The starting design was a 93-residue minibinder that laid its first strand along a strand of the target, an Asp23/Gls24 family envelope stress response protein from Erysipelotrichia. All structures and effects on binding described here are a model's predictions, presumably reasonable but never measured.

Target sequence: MNDKKTPGNVNTLDTKEIEDATRQAALASYGVVAIARRDITSLIELAIKKETSEEGLYINKKPNRTFTVNVYLVLSNEVKITESLVECQKNIMYTLNNKFNQACTGVNVYGEKILSPH

Starting binder sequence: MYFRMRLDVEVKGRKAILAVLASPNPEGPKDKDPDYGEPLEEPIKPDEYEKMPYVVYLEDENGNELEVDDELLEKGKKLFKRFVKLLKESDAQ

Predicted starting complex, target first:
């Protein structure tokens, strides 16, 4: 590849890179077991669309080169749920702003599912 | 920060998803697609879980919003109470 851009040039926000960083930060957070999938009771529709699984992680890019993130989490029932969500939100926000030049203006975390003993 | 619980239901022979979206923020969600709120800096206390603002909504399998009648609203309130019970049980671990 010819070097058409140098380090430090303006980079386009890459949804995939944002998603990967968000996923890594969320899964590293205490009490987070997984990122929830969109409604699994609709698996037949997901299979028909060939996007058989939709991770509960959504990036909303804004015209001013900023973005927000919504993350739906599966949480352990062995933690205080609200503490886990607060820490996860902070961890994601910190990680994204370090990596993407302070471009993350909001993170919403959702307690989507809490594991039970069964 | 939000809590969401979903329940599969049947409306006039068609499958749908009943959901409750709750927030410990005093403003709470106004609909199923809330604005971003400030991070909660301290965990809420268990005796405040029942006071969380919440909305009840209904979607078909494609995500289209459907009208919530009184019967479904009562199911949503029960679903919220189950959320609160789960949160309290988790805190008691």

Binder Tyr2 and Arg4 made backbone hydrogen bonds with target Val109 and Gly111, while Arg4 and Arg6 formed salt bridges with target Glu112. Binder Met1, Phe3, Pro43, Tyr49 and Leu87 covered the target helix that includes Ile81, Thr82 and Leu85. This design was the initial reference, the best so far, on which each new design was built and against which it was judged.

Introducing L21F, K75L and S90N was predicted to have a roughly neutral influence on binding. In the binder's second strand, Phe21 lay against target Tyr110 as leucine had. In its second helix, Asn90 kept the serine's hydrogen bonds to the backbone of target Asn77 and Val79 and also reached Ile81, while position 75 stayed out of contact. Binder Met1 lost target Val109, and the reference stood.

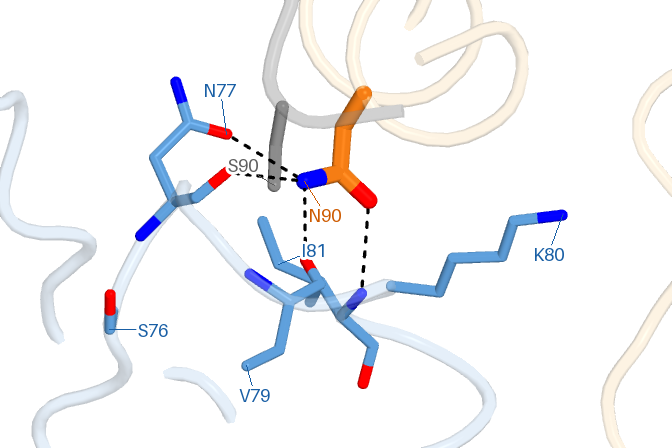
S90N is shown near target Asn77, Val79 and Ile81, with the old side chain gray, the new one orange and the target blue. These views use one predicted model apiece and draw its polar contacts as dashes; the description keeps to bonds found in a majority of the models.

The computed outcome of Y2L, R4G and G63A was a complex of about unchanged stability. Binder position 2 gave up its contacts with target Asn108, Tyr110 and Gly111, and position 4 lost target Tyr72 and Glu112. Ala63, in a binder loop, made no steady contact. The pose shifted, but backbone bonds to target Val109 and Gly111 survived, suggesting that the strand pairing could hold without the original side chains. The mutations were not kept.

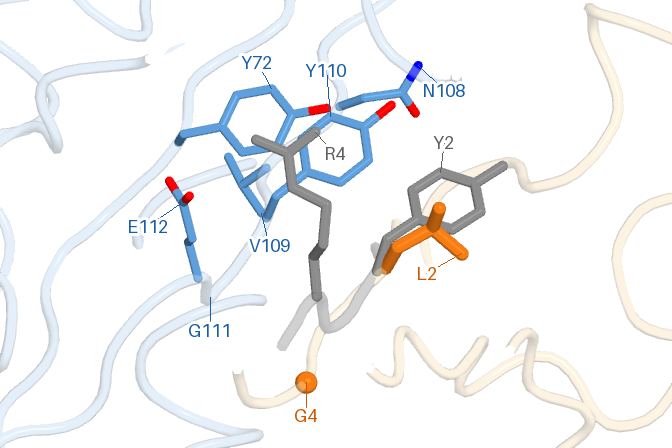
Y2L and R4G are shown with target Tyr72 and the stretch from Asn108 to Glu112.

The M1L, L21W and I44L variant showed poorer predicted binding. The model could not place it reliably, so only the old contacts offered clues. Binder Met1 had nestled against target Leu85, Val86 and Val109, while Ile44 only grazed Thr82. Branched leucine may have fitted less well than flexible methionine, or tryptophan may have been too bulky beside target Tyr110.

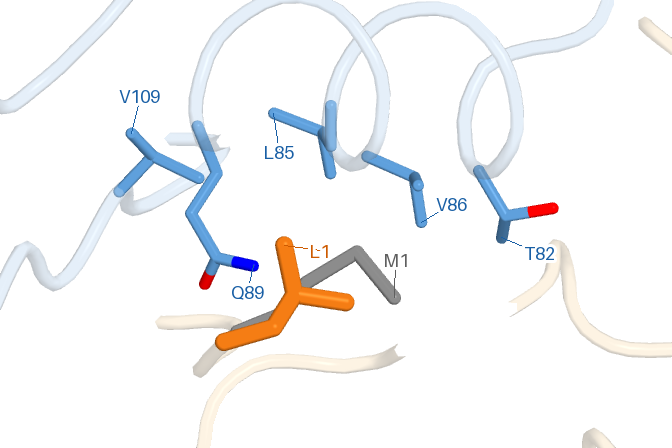
M1L is shown near target Leu85, Val86 and Val109.

Under L21I, E41K and P43M, modelled binding was much worse, and the binder's position became uncertain. Binder Glu41 had lain near target Lys90, so a lysine there could have introduced repulsion. Replacing Pro43, which rested on target Thr82 and Glu83, may also have loosened the binder's long loop, and isoleucine changed the shape presented to target Tyr110.

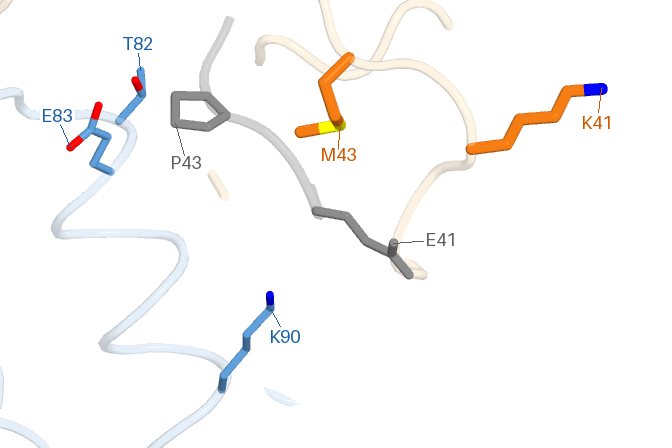
P43M and E41K, laid onto the earlier pose, are shown with target Thr82, Glu83 and Lys90.

The combination of Y2I, R4M and Y36Q was predicted to disfavor binding strongly, and no dependable pose emerged. It removed the binder's ring beside target Tyr110, a charge facing Glu112 and a loop tyrosine that brushed Asn108. Since Y2L and R4G had been tolerated together, losing the original strand side chains did not by itself explain the result.

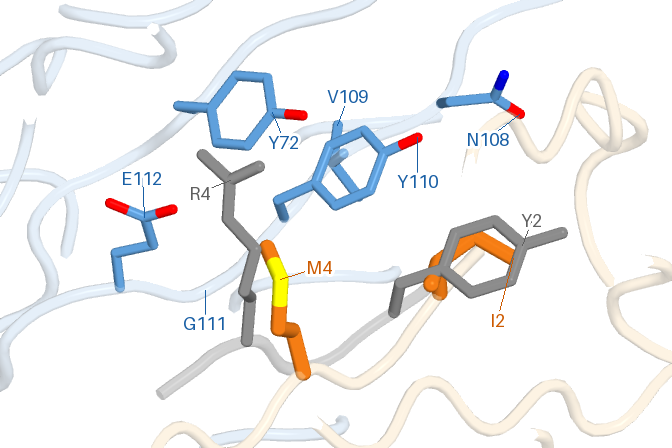
Y2I and R4M are shown with target Tyr72, Tyr110 and Glu112.

Together, D8N, I17L and F83K destabilized the modelled complex and left its arrangement unresolved. Binder Asp8 had only skimmed target Thr41, Phe83 had skimmed Gly111, and Ile17 had no steady partner. These contacts explained little, though lysine in place of a large hydrophobic residue could have unsettled the binder's second helix.

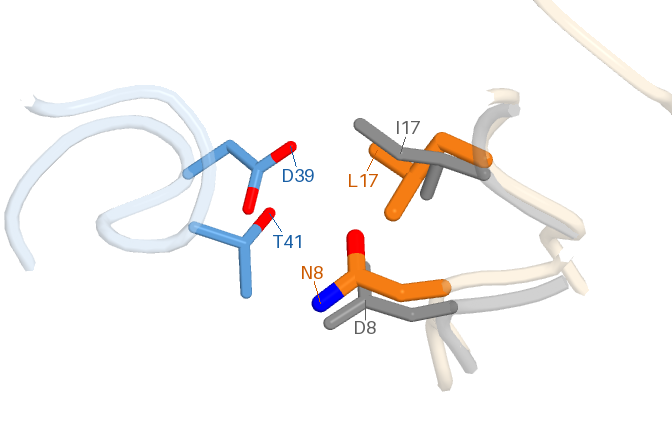
D8N and I17L, laid onto the earlier pose, are shown near target Asp39 and Thr41.

The F3Y, F83E and Q93L variant was also expected to bind more poorly, and it could not be positioned with confidence. Binder Phe3 had pressed against target Leu85, a nonpolar surface with little to offer a hydroxyl. Position 83 again took a charge, this time negative, which hinted at a need for hydrophobicity. Terminal Gln93 had been marginal, near target Asn77 and Glu78.

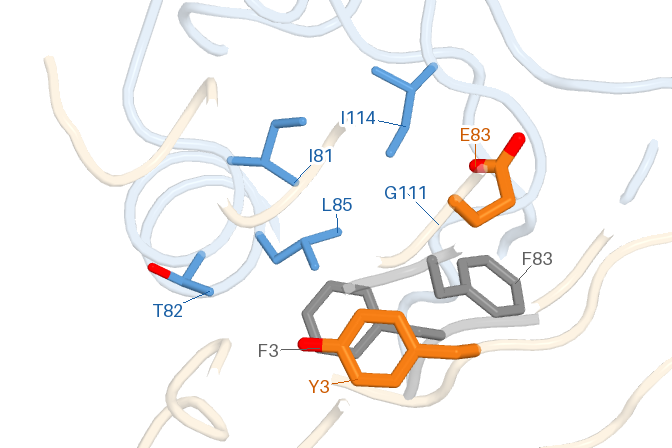
F3Y and F83E are shown with target Ile81, Leu85, Gly111 and Ile114.

With E41H, L87F and D91A, predicted binding was far worse and the pose was unreliable. In the binder's second helix, Leu87 had fitted against target Ile81 and Asp91 against Lys80. A larger ring may have crowded the former site, while the other mutations removed acids near target Lys80 and Lys90.

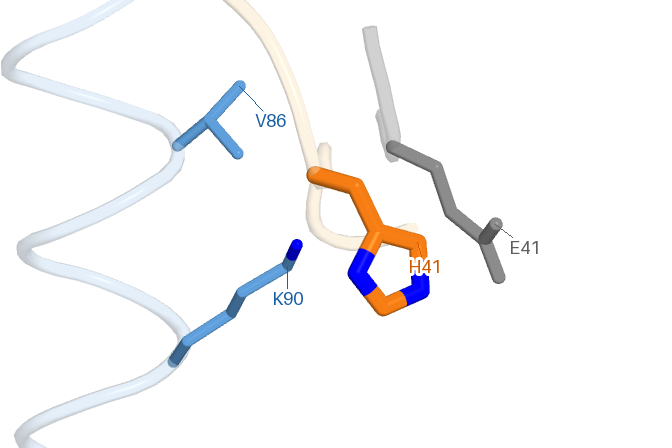
E41H, laid onto the earlier pose, is shown near target Val86 and Lys90.

Placing M1L and Y2W at the binder's N terminus disfavored binding in the prediction, again without a trustworthy pose. Tryptophan may have been awkward against target Asn108 and Tyr110. M1L had now appeared twice in designs that fell behind, making the methionine's fit against the target helix a plausible but unproven factor.

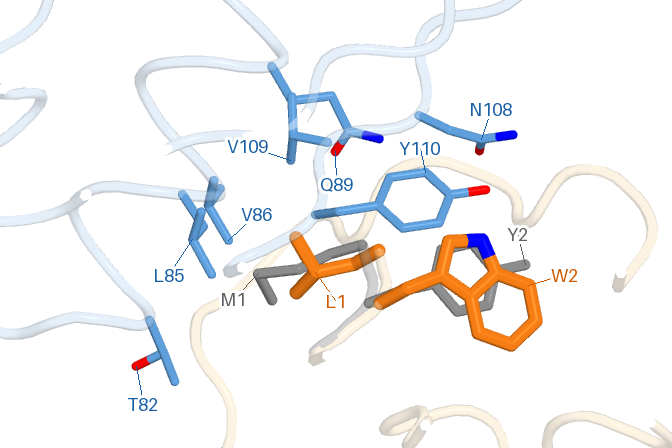
Y2W and M1L are shown with target Leu85, Val86, Asn108 and Tyr110.

The predicted outcome of F3K, Y36F and P39A was a much less stable complex with no settled geometry. Lysine put a charge where binder Phe3 had covered target Leu85, probably a costly exchange. In the binder's loop, alanine replaced the proline that met target Gln89, and position 36 lost its hydroxyl near Asn108. The starting design remained the reference.

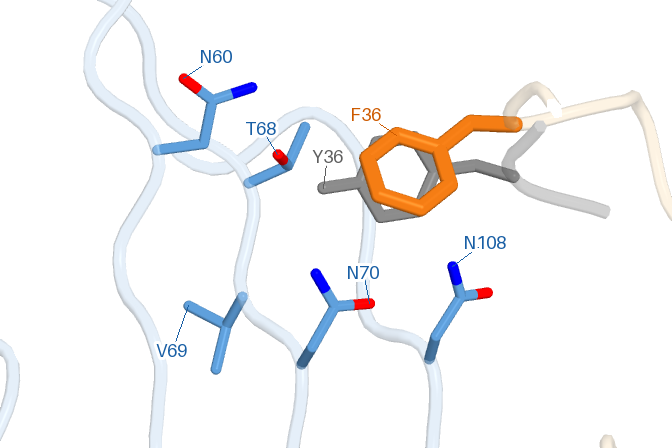
Y36F, laid onto the earlier pose, is shown near target Thr68, Asn70 and Asn108.

The E38H and E41D variant showed far better predicted binding. Binder Glu41 had only grazed target Lys90, whereas the shorter Asp41 sat against Gln89 and hydrogen bonded to it through both backbone and side chain. His38 lightly met target Gln89 and Asn108, where glutamate had lacked a steady partner. The pose shifted, bringing binder Pro34 to target Asn70, Asp35 to Asn60 and Phe3 to Gly111, while Met1 left Val86 and Val109. Better seating of the long loop probably explained the gain, though neither mutation was tested alone. This design became the reference.

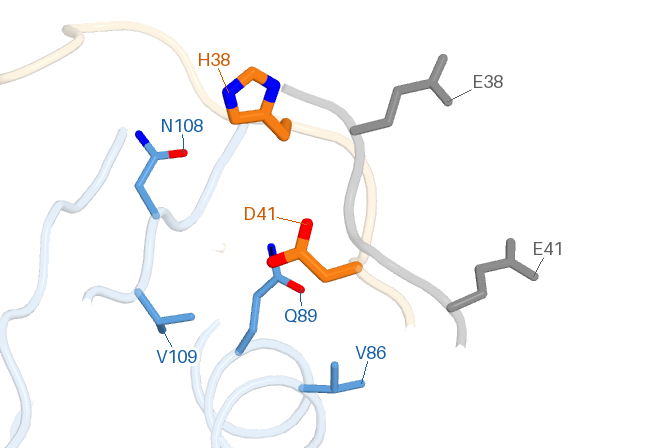
E41D and E38H are shown with target Val86, Gln89, Asn108 and Val109, the old binder laid onto the new pose.

Under Y2F, R4H and L40A, computed binding was worse. Binder Phe2 preserved the tyrosine's contacts, but His4 offered target Glu112 only a hydrogen bond in place of a salt bridge. Ala40 largely gave up the leucine's hold on target Gln89 and Lys90, and binder Phe3 and Asp35 lost target Gly111 and Asn60, respectively. Because R4G had been tolerated in the earlier pose, the trimmed loop side chain was a reasonable suspect. The mutations were dropped.

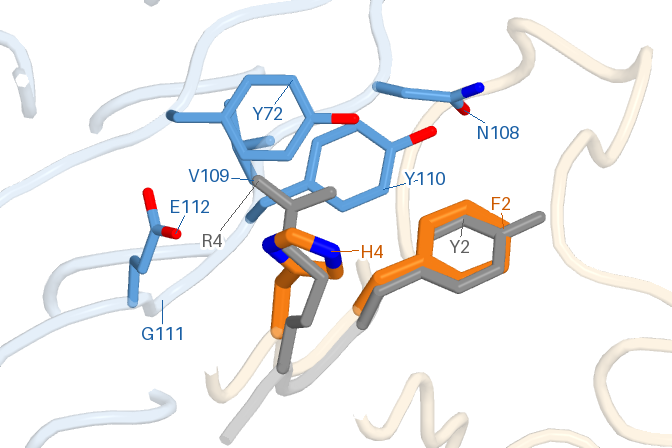
Y2F and R4H are shown with target Tyr72, Asn108, Tyr110 and Glu112.

Adding P39Q and L86M had an essentially neutral influence on modelled binding. Binder Gln39 stayed as loosely associated with target Gln89 as proline had been, while the longer Met86 made fuller contact with Ile114. Binder Ser90 regained its bond to target Val79, but Asp35 lost its backbone bond to Lys62. These changes may have offset each other, and the reference stayed.

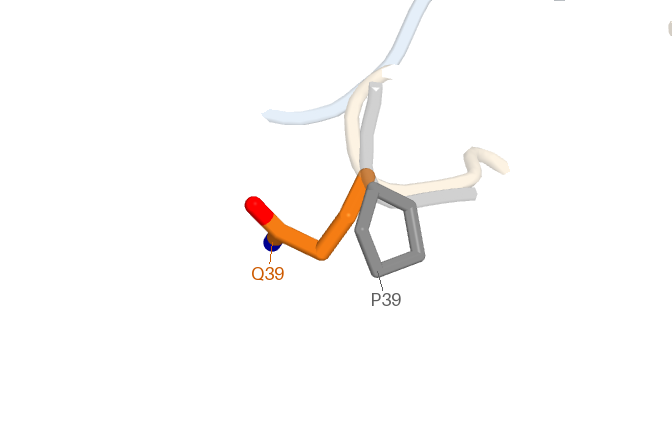
P39Q is shown, with no target residue close enough to be drawn.

Combining M1T, D35Y and D41M greatly destabilized the predicted complex, leaving no credible pose. Methionine could not reproduce binder Asp41's side-chain hydrogen bond to target Gln89. Tyrosine added bulk where Asp35 had sat by target Asn60, Lys62 and Thr68, and threonine offered less surface to Thr82 and Leu85. Any of these could have contributed.

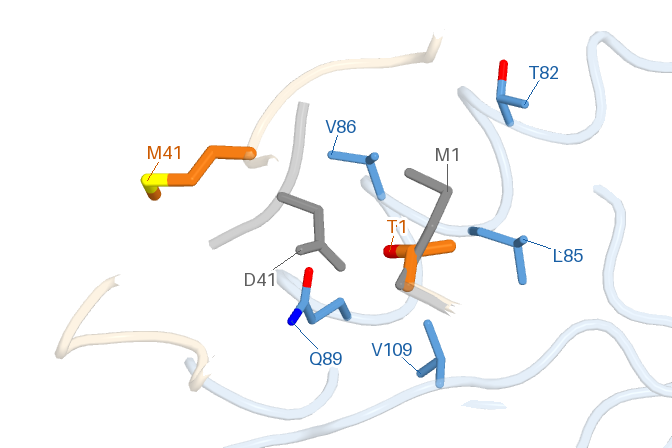
M1T and D41M are shown with target Thr82, Leu85, Val86 and Gln89.

The Y2E, D31E and G37V variant showed better binding in the model. Binder Glu2 kept the strand pairing and the contact with target Tyr110, though not Asn108. Glu31 reached where the shorter aspartate had not, lying against target Tyr72 and Tyr110 and hydrogen bonding to Tyr72. Val37 settled on target Gly106. Binder His38 now engaged target Asn108, and Asp35 formed a salt bridge with Lys62, at the expense of earlier loop bonds and the Asn60 contact. The loop's closer fit was a likely reason for the gain, and all three mutations entered the reference.

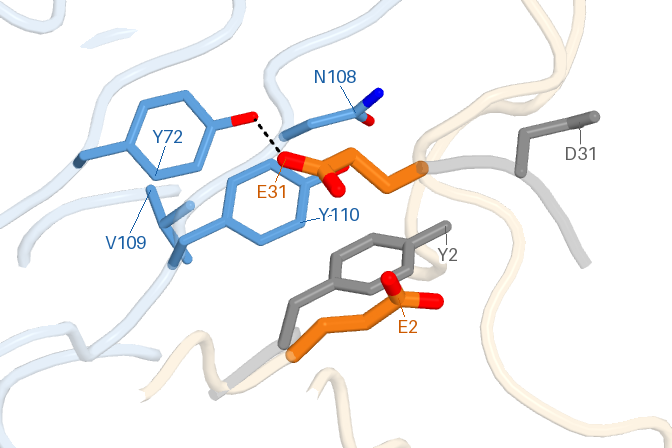
Y2E and D31E are shown with target Tyr72, Asn108, Val109 and Tyr110.

With N25H, Y36F and P43S, predicted binding was better. Binder position 25 remained out of contact, Phe36 kept the backbone bond to target Asn108, and Ser43 gave up the proline's contacts with Thr82, Glu83 and Val86. The gains appeared elsewhere, as binder Asp41 formed a salt bridge with target Lys90 and Phe83 met Glu112. The loop may have relaxed into a better position, but the mutated residues' own contacts did not explain the result. These mutations were kept.

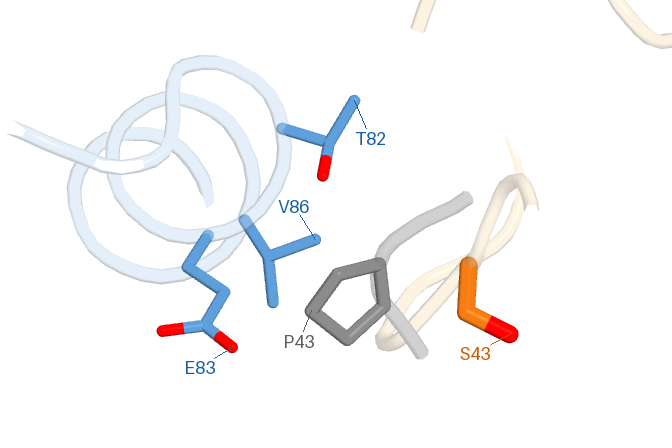
P43S is shown with target Thr82, Glu83 and Val86.

That design was the best overall, with a confidently modelled interface and far better predicted binding than the start. It carried Y2E, N25H, D31E, Y36F, G37V, E38H, E41D and P43S.

Final binder sequence: MEFRMRLDVEVKGRKAILAVLASPHPEGPKEKDPDFVHPLDESIKPDEYEKMPYVVYLEDENGNELEVDDELLEKGKKLFKRFVKLLKESDAQ

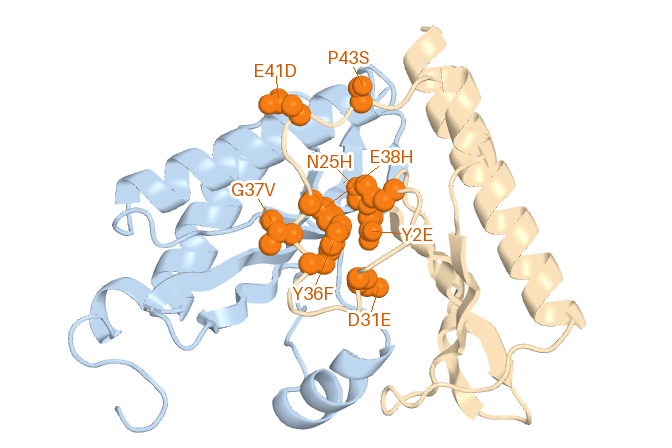
The final complex is shown with the target pale blue, the binder pale orange and side chains differing from the start as orange spheres.

For this target, the predictions favored backbone pairing of binder positions 2 and 4 with target Val109 and Gly111, supported by Arg4 and Arg6 facing Glu112. Position 2 did not need a ring. Hydrophobic binder residues, notably Met1, Phe3, Phe83 and Leu87, covered target Leu85, Ile81 and Ile114.

Every improvement involved the binder's long loop. There the predictions favored Glu31 reaching target Tyr72, Asp35 facing Lys62, Val37 on Gly106, His38 along Asn108 to Tyr110, Leu40 on Gln89 and Asp41 beside Lys90. They argued against replacing binder Met1, adding polarity or charge at 3 or 83, enlarging 87, trimming 40 or removing the acid at 41. Because mutations always came in groups, each of these preferences remained an inference.